Designing a nanobody against a bacterial ABM domain-containing protein

The nanobody covers a mostly helical surface of this ABM domain-containing protein, along with a short stretch of strand. Hydrophobic side chains lie there among polar and charged ones. All structures and binding outcomes here come from computation, not from experiment.

Target: MVVLVAHAHIKPESLPAYLELATAMLAPSQAEEPCITYEFFQHPTDPNHIVFVEEWTTRAGLQDHFEMPHFKEFVKATAALVESSNIRIYEVAGHEDL

Starting nanobody: QVQLQESGGGLVQAGGSLRLSCTTSGLISNIYTMSWFRQAPGEEREFVGAISLLSGKPDYADSVKGRFTISRDNAKNTFYLQMNSLKTEDTAVYYCAASRLVGAKYEEEYDYWGQGTQVTVSS

The two are predicted to dock like this:
């Protein structure tokens, strides 16, 4: 299992357009077989700070996601809307629910 | 801003090998594709190959497939083009380029460009 955390800092004037595009990513990404969780959140005191939290069954499944048309279209549509971003992938040995 | 600097160009005999380097500096957090392009005199700039910074998956133009290999060294912020079995038709100025897009392949999809390095393949 892998966990992906992505931070994006959105240009202030572009936030409404970005949120619409990010919302449109949810359904097609959640429909991918290796997808366990696909969600994004807005920082409570910095509305231009968006965080994606994703869980994928395998690293290969996450790499397949990066090749999907909806992912490539999202990156293309948002490239000019984002000031900066980063992605961190965690390869996890296990998890438990409390 | 990202800045790109190519090096390693020169004169080589046909059948020989050459390795180009592209050093990146500045903020690279939004860059998802790194690429090599080339331009021969009087011709359009053409795609040579690219690598995804997300998946590590390479893509090559048909004319160089099997002869050229793209790689990177994250510790040195360096991106390489290994050119083997060189032909006179490989003679060109080679450019390193960086894109905010995934799978960028066309010249207009690249946001940052190096100044170019000359490769000359003699018969």
């Amino acid at each position: 299992m892998v966990v992906l955390v992505a931070h994006a800092h959105i240009k202030p004037e572009s936030l409404p357009a970005y949120l619409e595009l990010a919302t449109a990513m949810l359904a097609p990404s959640q429909a991918e077989e290796p997808c366990i969780t696909y969600e994004f959140f807005q920082h409570p005191t910095d509305p231009n700070h968006i965080v994606f939290v994703e869980e994928w069954t395998t690293r290969a499944g996450l790499q397949d996601h990066f090749e999907m048309p909806h992912f490539k279209e999202f990156v293309k549509a948002t490239a000019a809307l984002v000031e900066s971003s980063n992605i961190r992938i965690y390869e996890v040995a296990g998890h438990e629910d409390l | 801003q990202v800045q790109l600097q190519e090096s390693g160009g020169g004169l080589v005999q046909a059948g020989g090998s050459l390795r180009l380097s592209c050093t990146t500096s500045g903020l690279i957090s939004n860059i998802y594709t790194m690429s090599w392009f080339r331009q021969a005199p009087g011709e359009e700039r053409e795609f040579v190959g690219a690598i995804s910074l997300l998946s590590g998956k390479p893509d090559y133009a048909d004319s160089v497939k099997g002869r050229f290999t793209i790689s990177r060294d994250n510790a040195k912020n360096t991106f390489y083009l290994q050119m083997n079995s060189l032909k006179t038709e490989d003679t060109a100025v080679y450019y390193c380029a960086a894109s905010r897009l995934v799978g960028a392949k066309y010249e207009e999809e690249y946001d940052y460009w190096g100044q170019g390095t000359q490769v000359t393949v003699s018969s």

Numbering runs sequentially along each chain, not by an antibody scheme. Every substitution is made in the binder, on the best design so far, and is compared with that design. CDR1, CDR2 and CDR3 are the nanobody's binding loops.

Step 1. Problem: What does L101T, in CDR3, do? Solution: Predicted binding is about unchanged. Threonine rests against the target's Lys76 as leucine did, so this contact seems to tolerate a smaller, more polar side chain. The binder's Lys57 also picks up contact with the target's Glu67, but the starting design stays the best so far.

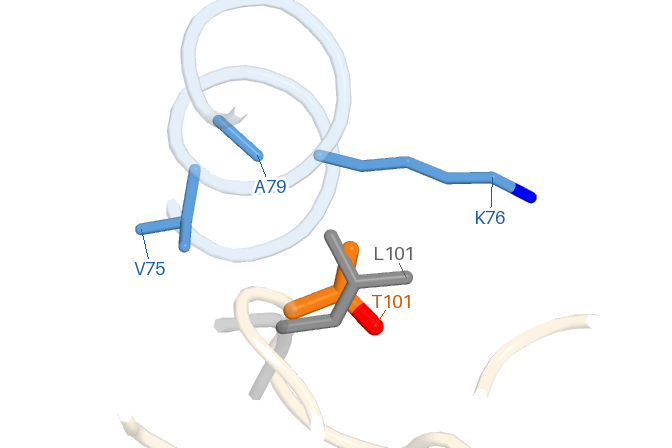
L101T beside the target's Val75, Lys76 and Ala79, with the old side chain gray, the new one orange and target residues blue. Dashes in these pictures mark polar contacts in a single prediction; the text follows the consensus of the predictions, so the two can differ.

Step 2. Problem: How does R100Y, in CDR3, fare? Solution: It is predicted to bind far more weakly. Arg100 only grazes the target's Val75 and Ala79, yet with tyrosine the nanobody cannot be placed reliably. Such light contact does not explain the loss, and Arg100 stays.

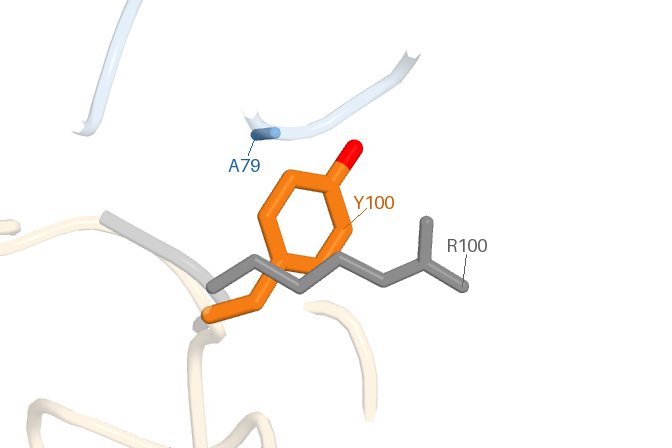
R100Y with the target's Ala79.

Step 3. Problem: What follows from Y32W, in CDR1? Solution: The predicted effect is strongly negative, and Tyr32 is kept. Tyrosine lies against the target's Val75 and hydrogen-bonds to its Ser85. Tryptophan, which yields no dependable model of the complex, is bulkier and lacks the hydroxyl, so it probably cannot do both jobs.

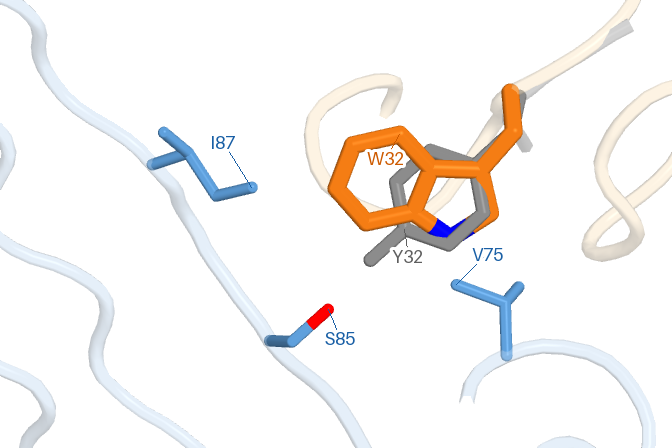
Y32W with the target's Val75, Ser85 and Ile87.

Step 4. Problem: How does S55K, in CDR2, compare? Solution: It comes out far behind in the prediction and is dropped. The backbone of Ser55 hydrogen-bonds to the target's Gln63, while the lysine variant has no clear binding position. Lysine has the same backbone groups, so its long, charged side chain may not fit this close approach.

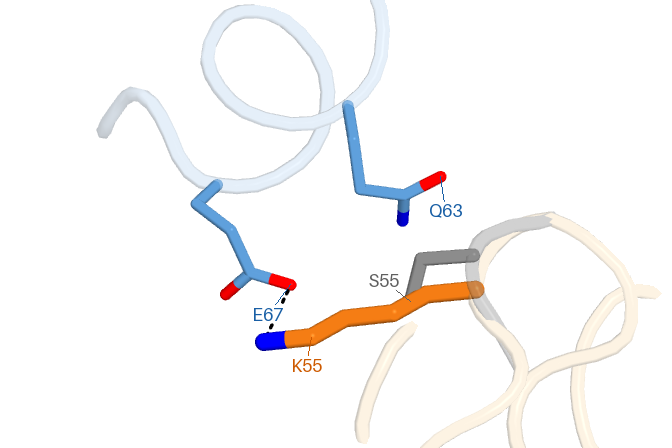
S55K with the target's Gln63 and Glu67.

Step 5. Problem: What happens with R100T? Solution: Much weaker binding is predicted, so arginine remains. Its faint contact with the target's Val75 and Ala79 gives way to an uncertain placement of the whole binder. A small replacement does as poorly as a large one, which argues against simple crowding.

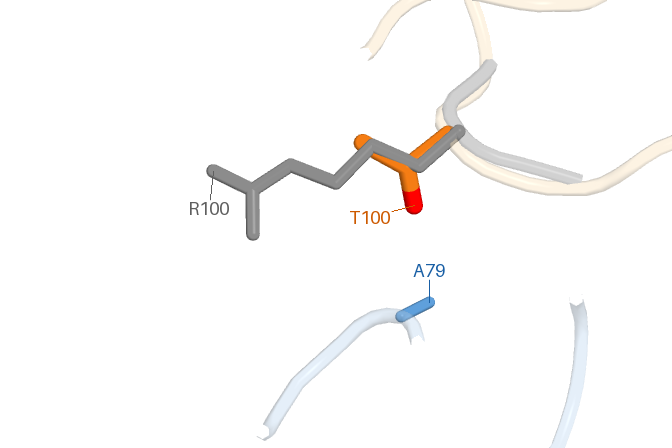
R100T laid onto the earlier design's pose, with the target's Ala79.

Step 6. Problem: What do S29Q, in CDR1, and R100A do together? Solution: The pair falls far behind in the prediction, and neither is kept. Ser29 hydrogen-bonds to the backbone of the target's Ser85, and Arg100 brushes the helix at Val75 and Ala79. The variant gives no trustworthy contacts. Since changing Arg100 alone can be this costly, the effect of glutamine is unknown.

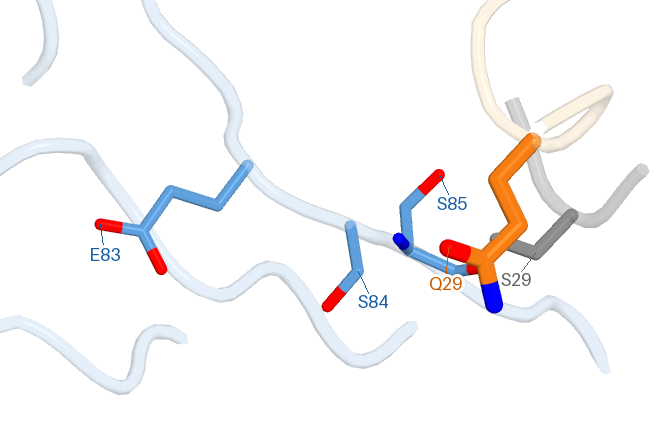
S29Q with the target's Glu83, Ser84 and Ser85.

Step 7. Problem: How does L54M, in CDR2, turn out? Solution: It is predicted to bind more weakly, and Leu54 stays. Leucine nestles against the target's Phe66 and Phe71, whereas the methionine variant is not placed with confidence. Both are hydrophobic, so leucine's branched, less flexible shape may suit these rings better.

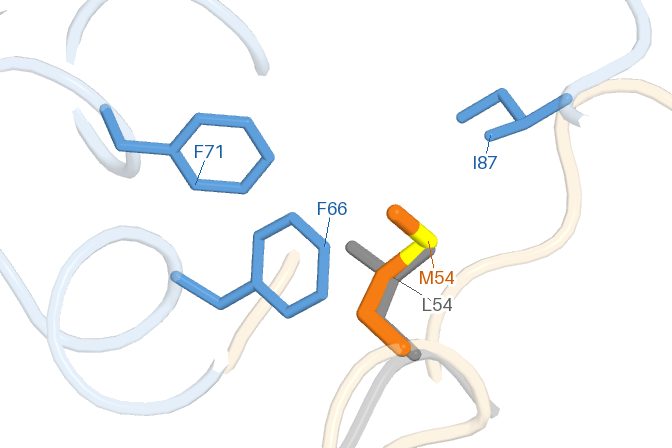
L54M with the target's Phe66, Phe71 and Ile87.

Step 8. Problem: What is the effect of L101F? Solution: The predicted effect is sharply negative, so it is discarded. Leucine leans on the target's Lys76, but phenylalanine leaves the complex without a reliable arrangement. Given that threonine is tolerated, the rigid ring may be too large.

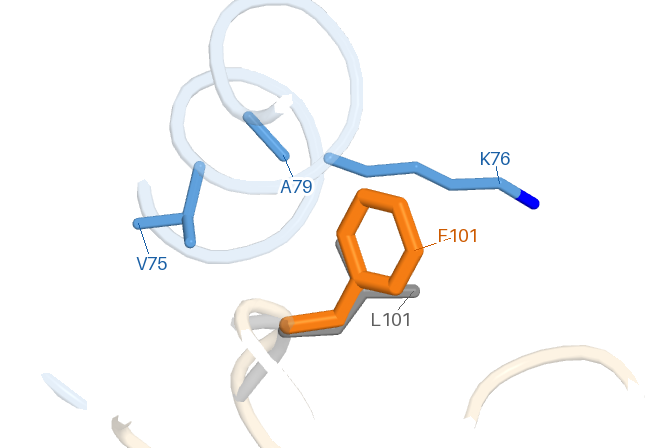
L101F laid onto the earlier design's pose, with the target's Val75, Lys76 and Ala79.

Step 9. Problem: What does S52N, in CDR2, do? Solution: It is predicted to bind more tightly and becomes the best design so far. Ser52 has no lasting contact with the target, but asparagine hydrogen-bonds to Glu67 and the backbone of Phe66. Its longer reach and its amide, which can both donate and accept hydrogen bonds, plausibly account for the gain. The binder's Ser55 and Lys57 also settle against the target's Gln63 and Glu67, respectively.

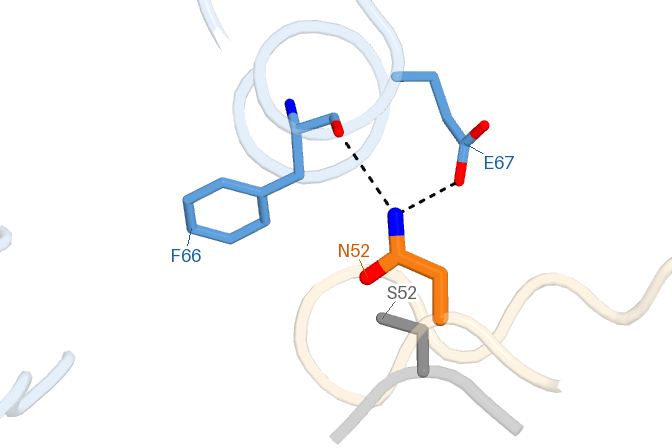
S52N with the target's Phe66 and Glu67.

Step 10. Problem: With Asn52 in place, how does R100N fare? Solution: It comes out behind in the prediction and is set aside. Asparagine skims the target's Val75 and Ala79 as arginine does, but the binder's Ser29 loses its hydrogen bond to the target's Ser85 backbone. Arg100 may act indirectly, perhaps by supporting the shape of the loops.

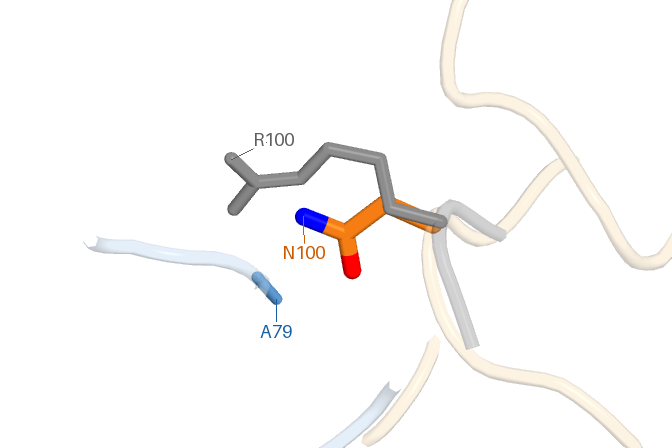
R100N with the target's Ala79.

Step 11. Problem: What follows from S55R? Solution: Predicted binding is far weaker, and serine is retained. Ser55 now touches and hydrogen-bonds to both Gln63 and Glu67 of the target. Arginine might seem a natural partner for glutamate, but no convincing complex emerges. As with lysine, a long, positive side chain appears unsuited to this snug spot.

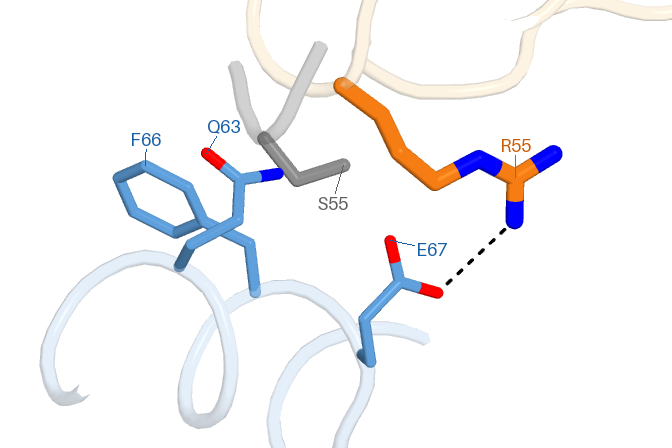
S55R with the target's Gln63, Phe66 and Glu67.

Step 12. Problem: How does V102S, in CDR3, compare? Solution: The predicted effect is heavily negative, so Val102 stays. Valine sits against the target's Phe71, Lys72 and Val75, and with serine the binder's position becomes uncertain. A small hydroxyl group is probably a poor match for this largely nonpolar patch, which includes lysine's hydrocarbon stem.

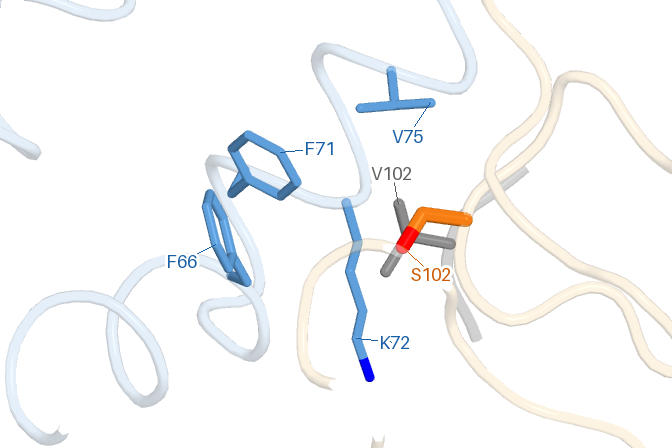
V102S with the target's Phe66, Phe71, Lys72 and Val75.

Step 13. Problem: What do G56R, in CDR2, and K105T, in CDR3, do together? Solution: The pair comes out ahead in the prediction, and both are carried forward. Gly56, Lys105 and the new Thr105 all lack steady target contacts. Arg56 lies near the target's Arg59, a normally unfavorable meeting of like charges, while the binder's Asn30 gains contact with the target's Ser84. These contacts do not clearly explain the gain, and neither substitution can be credited alone.

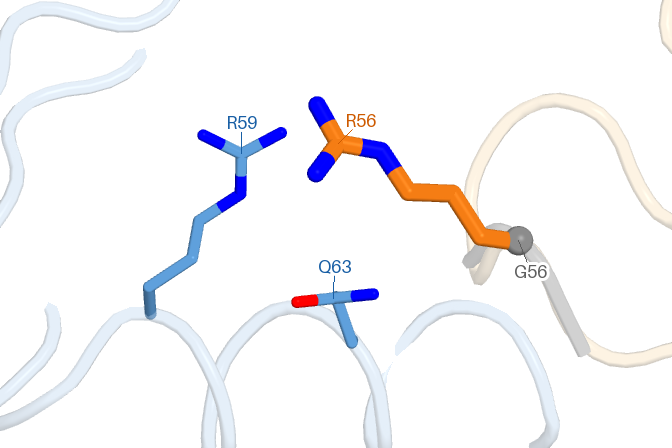
G56R with the target's Arg59 and Gln63.

Step 14. Problem: What happens when L101I joins V102A? Solution: The variant is predicted to bind more weakly, and neither is adopted. Isoleucine keeps leucine's contact with the target's Lys76, but alanine hardly reaches Phe71, Lys72 and Val75. That thinner packing is a likely cause, though it is not tested alone. A new hydrogen bond from the binder's Arg100 to the target's Ala79 backbone, and a salt bridge from its Glu109 to Lys76, do not compensate.

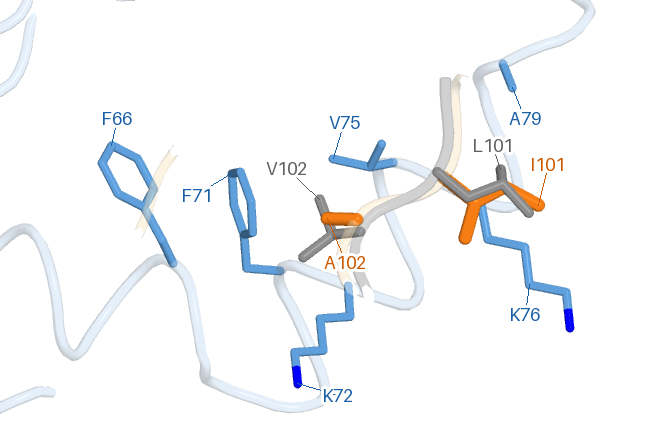
V102A and L101I with the target's Phe66, Phe71, Lys72, Val75, Lys76 and Ala79.

Step 15. Problem: How do Y32F and V102T fare together? Solution: The predicted effect is negative, and both are dropped. Phe32 still touches the target's Val75 but lacks the hydroxyl that bonds to Ser85. Thr102 holds Val75 while losing Phe71 and Lys72. The binder's Leu54 and Lys57 also part from the target's Ile87 and Glu67, though its Asn30 gains a hydrogen bond to the target's Glu83 backbone. Either substitution could be responsible.

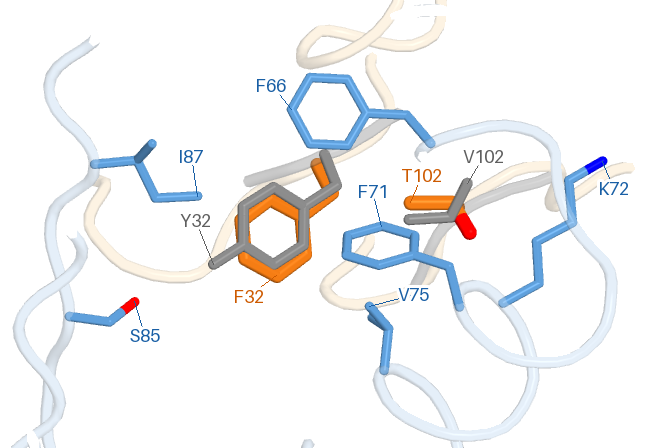
V102T and Y32F with the target's Phe66, Phe71, Lys72, Val75, Ser85 and Ile87.

Step 16. Problem: What is the effect of I28T, in CDR1? Solution: Tighter binding is predicted, making this the best design so far. Neither side chain touches the target consistently. The binder's Ser29 gains contact with the target's Asn86, while Asn30 gives up its contact with Ser84 and its hydrogen bonds to Ser85. The loop may shift slightly, but the contacts leave the gain unexplained.

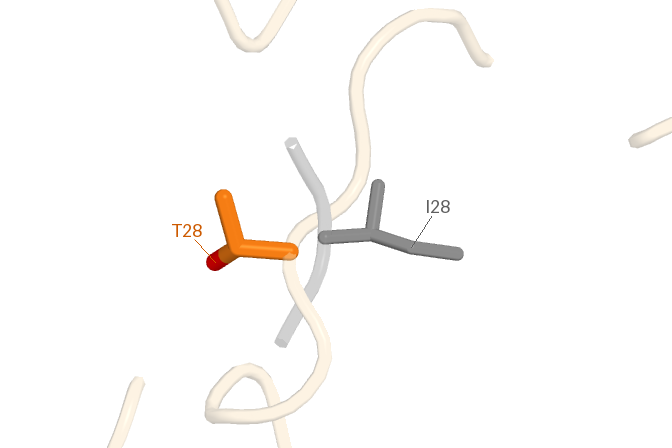
I28T, with no target residue close enough to be drawn.

Step 17. Problem: How does N30K, in CDR1, turn out? Solution: It lands far behind in the prediction and is not kept. Lysine presses on the target's Ser85, which Asn30 only brushes. However, the binder's Ser29 loses both its hydrogen bond to the Ser85 backbone and its contact with Asn86, and Leu54 leaves the target's Ile87. The longer side chain seems to gain its contact by displacing others.

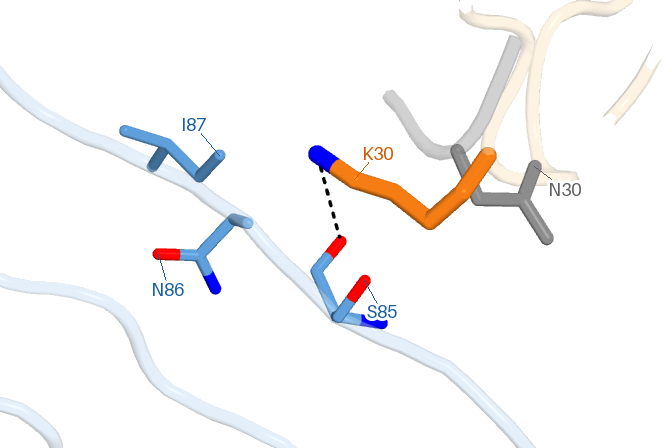
N30K with the target's Ser85, Asn86 and Ile87.

The best design overall comes from step 16 and carries I28T, S52N, G56R and K105T. It is predicted to bind far more tightly than the start, with moderate confidence in the modelled interface.

Final nanobody: QVQLQESGGGLVQAGGSLRLSCTTSGLTSNIYTMSWFRQAPGEEREFVGAINLLSRKPDYADSVKGRFTISRDNAKNTFYLQMNSLKTEDTAVYYCAASRLVGATYEEEYDYWGQGTQVTVSS

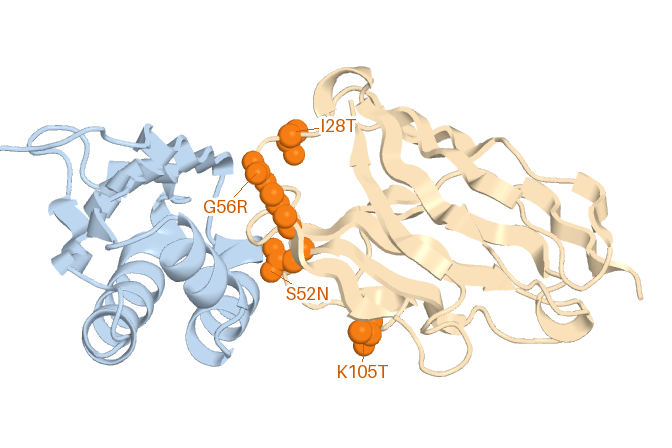
The final complex, with the target pale blue, the binder pale orange and side chains that differ from the start as orange spheres.

For this target, the predictions favor branched hydrophobic side chains on the helical surface: the binder's Leu54 against the target's Phe66, Phe71 and Ile87, and Val102 against Lys72 and Val75. Binder position 101, beside Lys76, accepts leucine or threonine.

They also favor well-placed hydrogen bonds. The binder's Asn52 and small Ser55 engage the target around Gln63, Phe66 and Glu67, with Lys57 alongside. Tyr32 links the target's Val75 and Ser85, and Ser29 holds the Ser85 backbone. Arg100, Thr28 and the Arg56 and Thr105 pair are favored for reasons the contacts leave open.

The changes to avoid, by these predictions, are long positive side chains at binder positions 30 and 55, tryptophan at 32, methionine at 54, phenylalanine at 101, smaller or polar residues at 102, and replacing Arg100.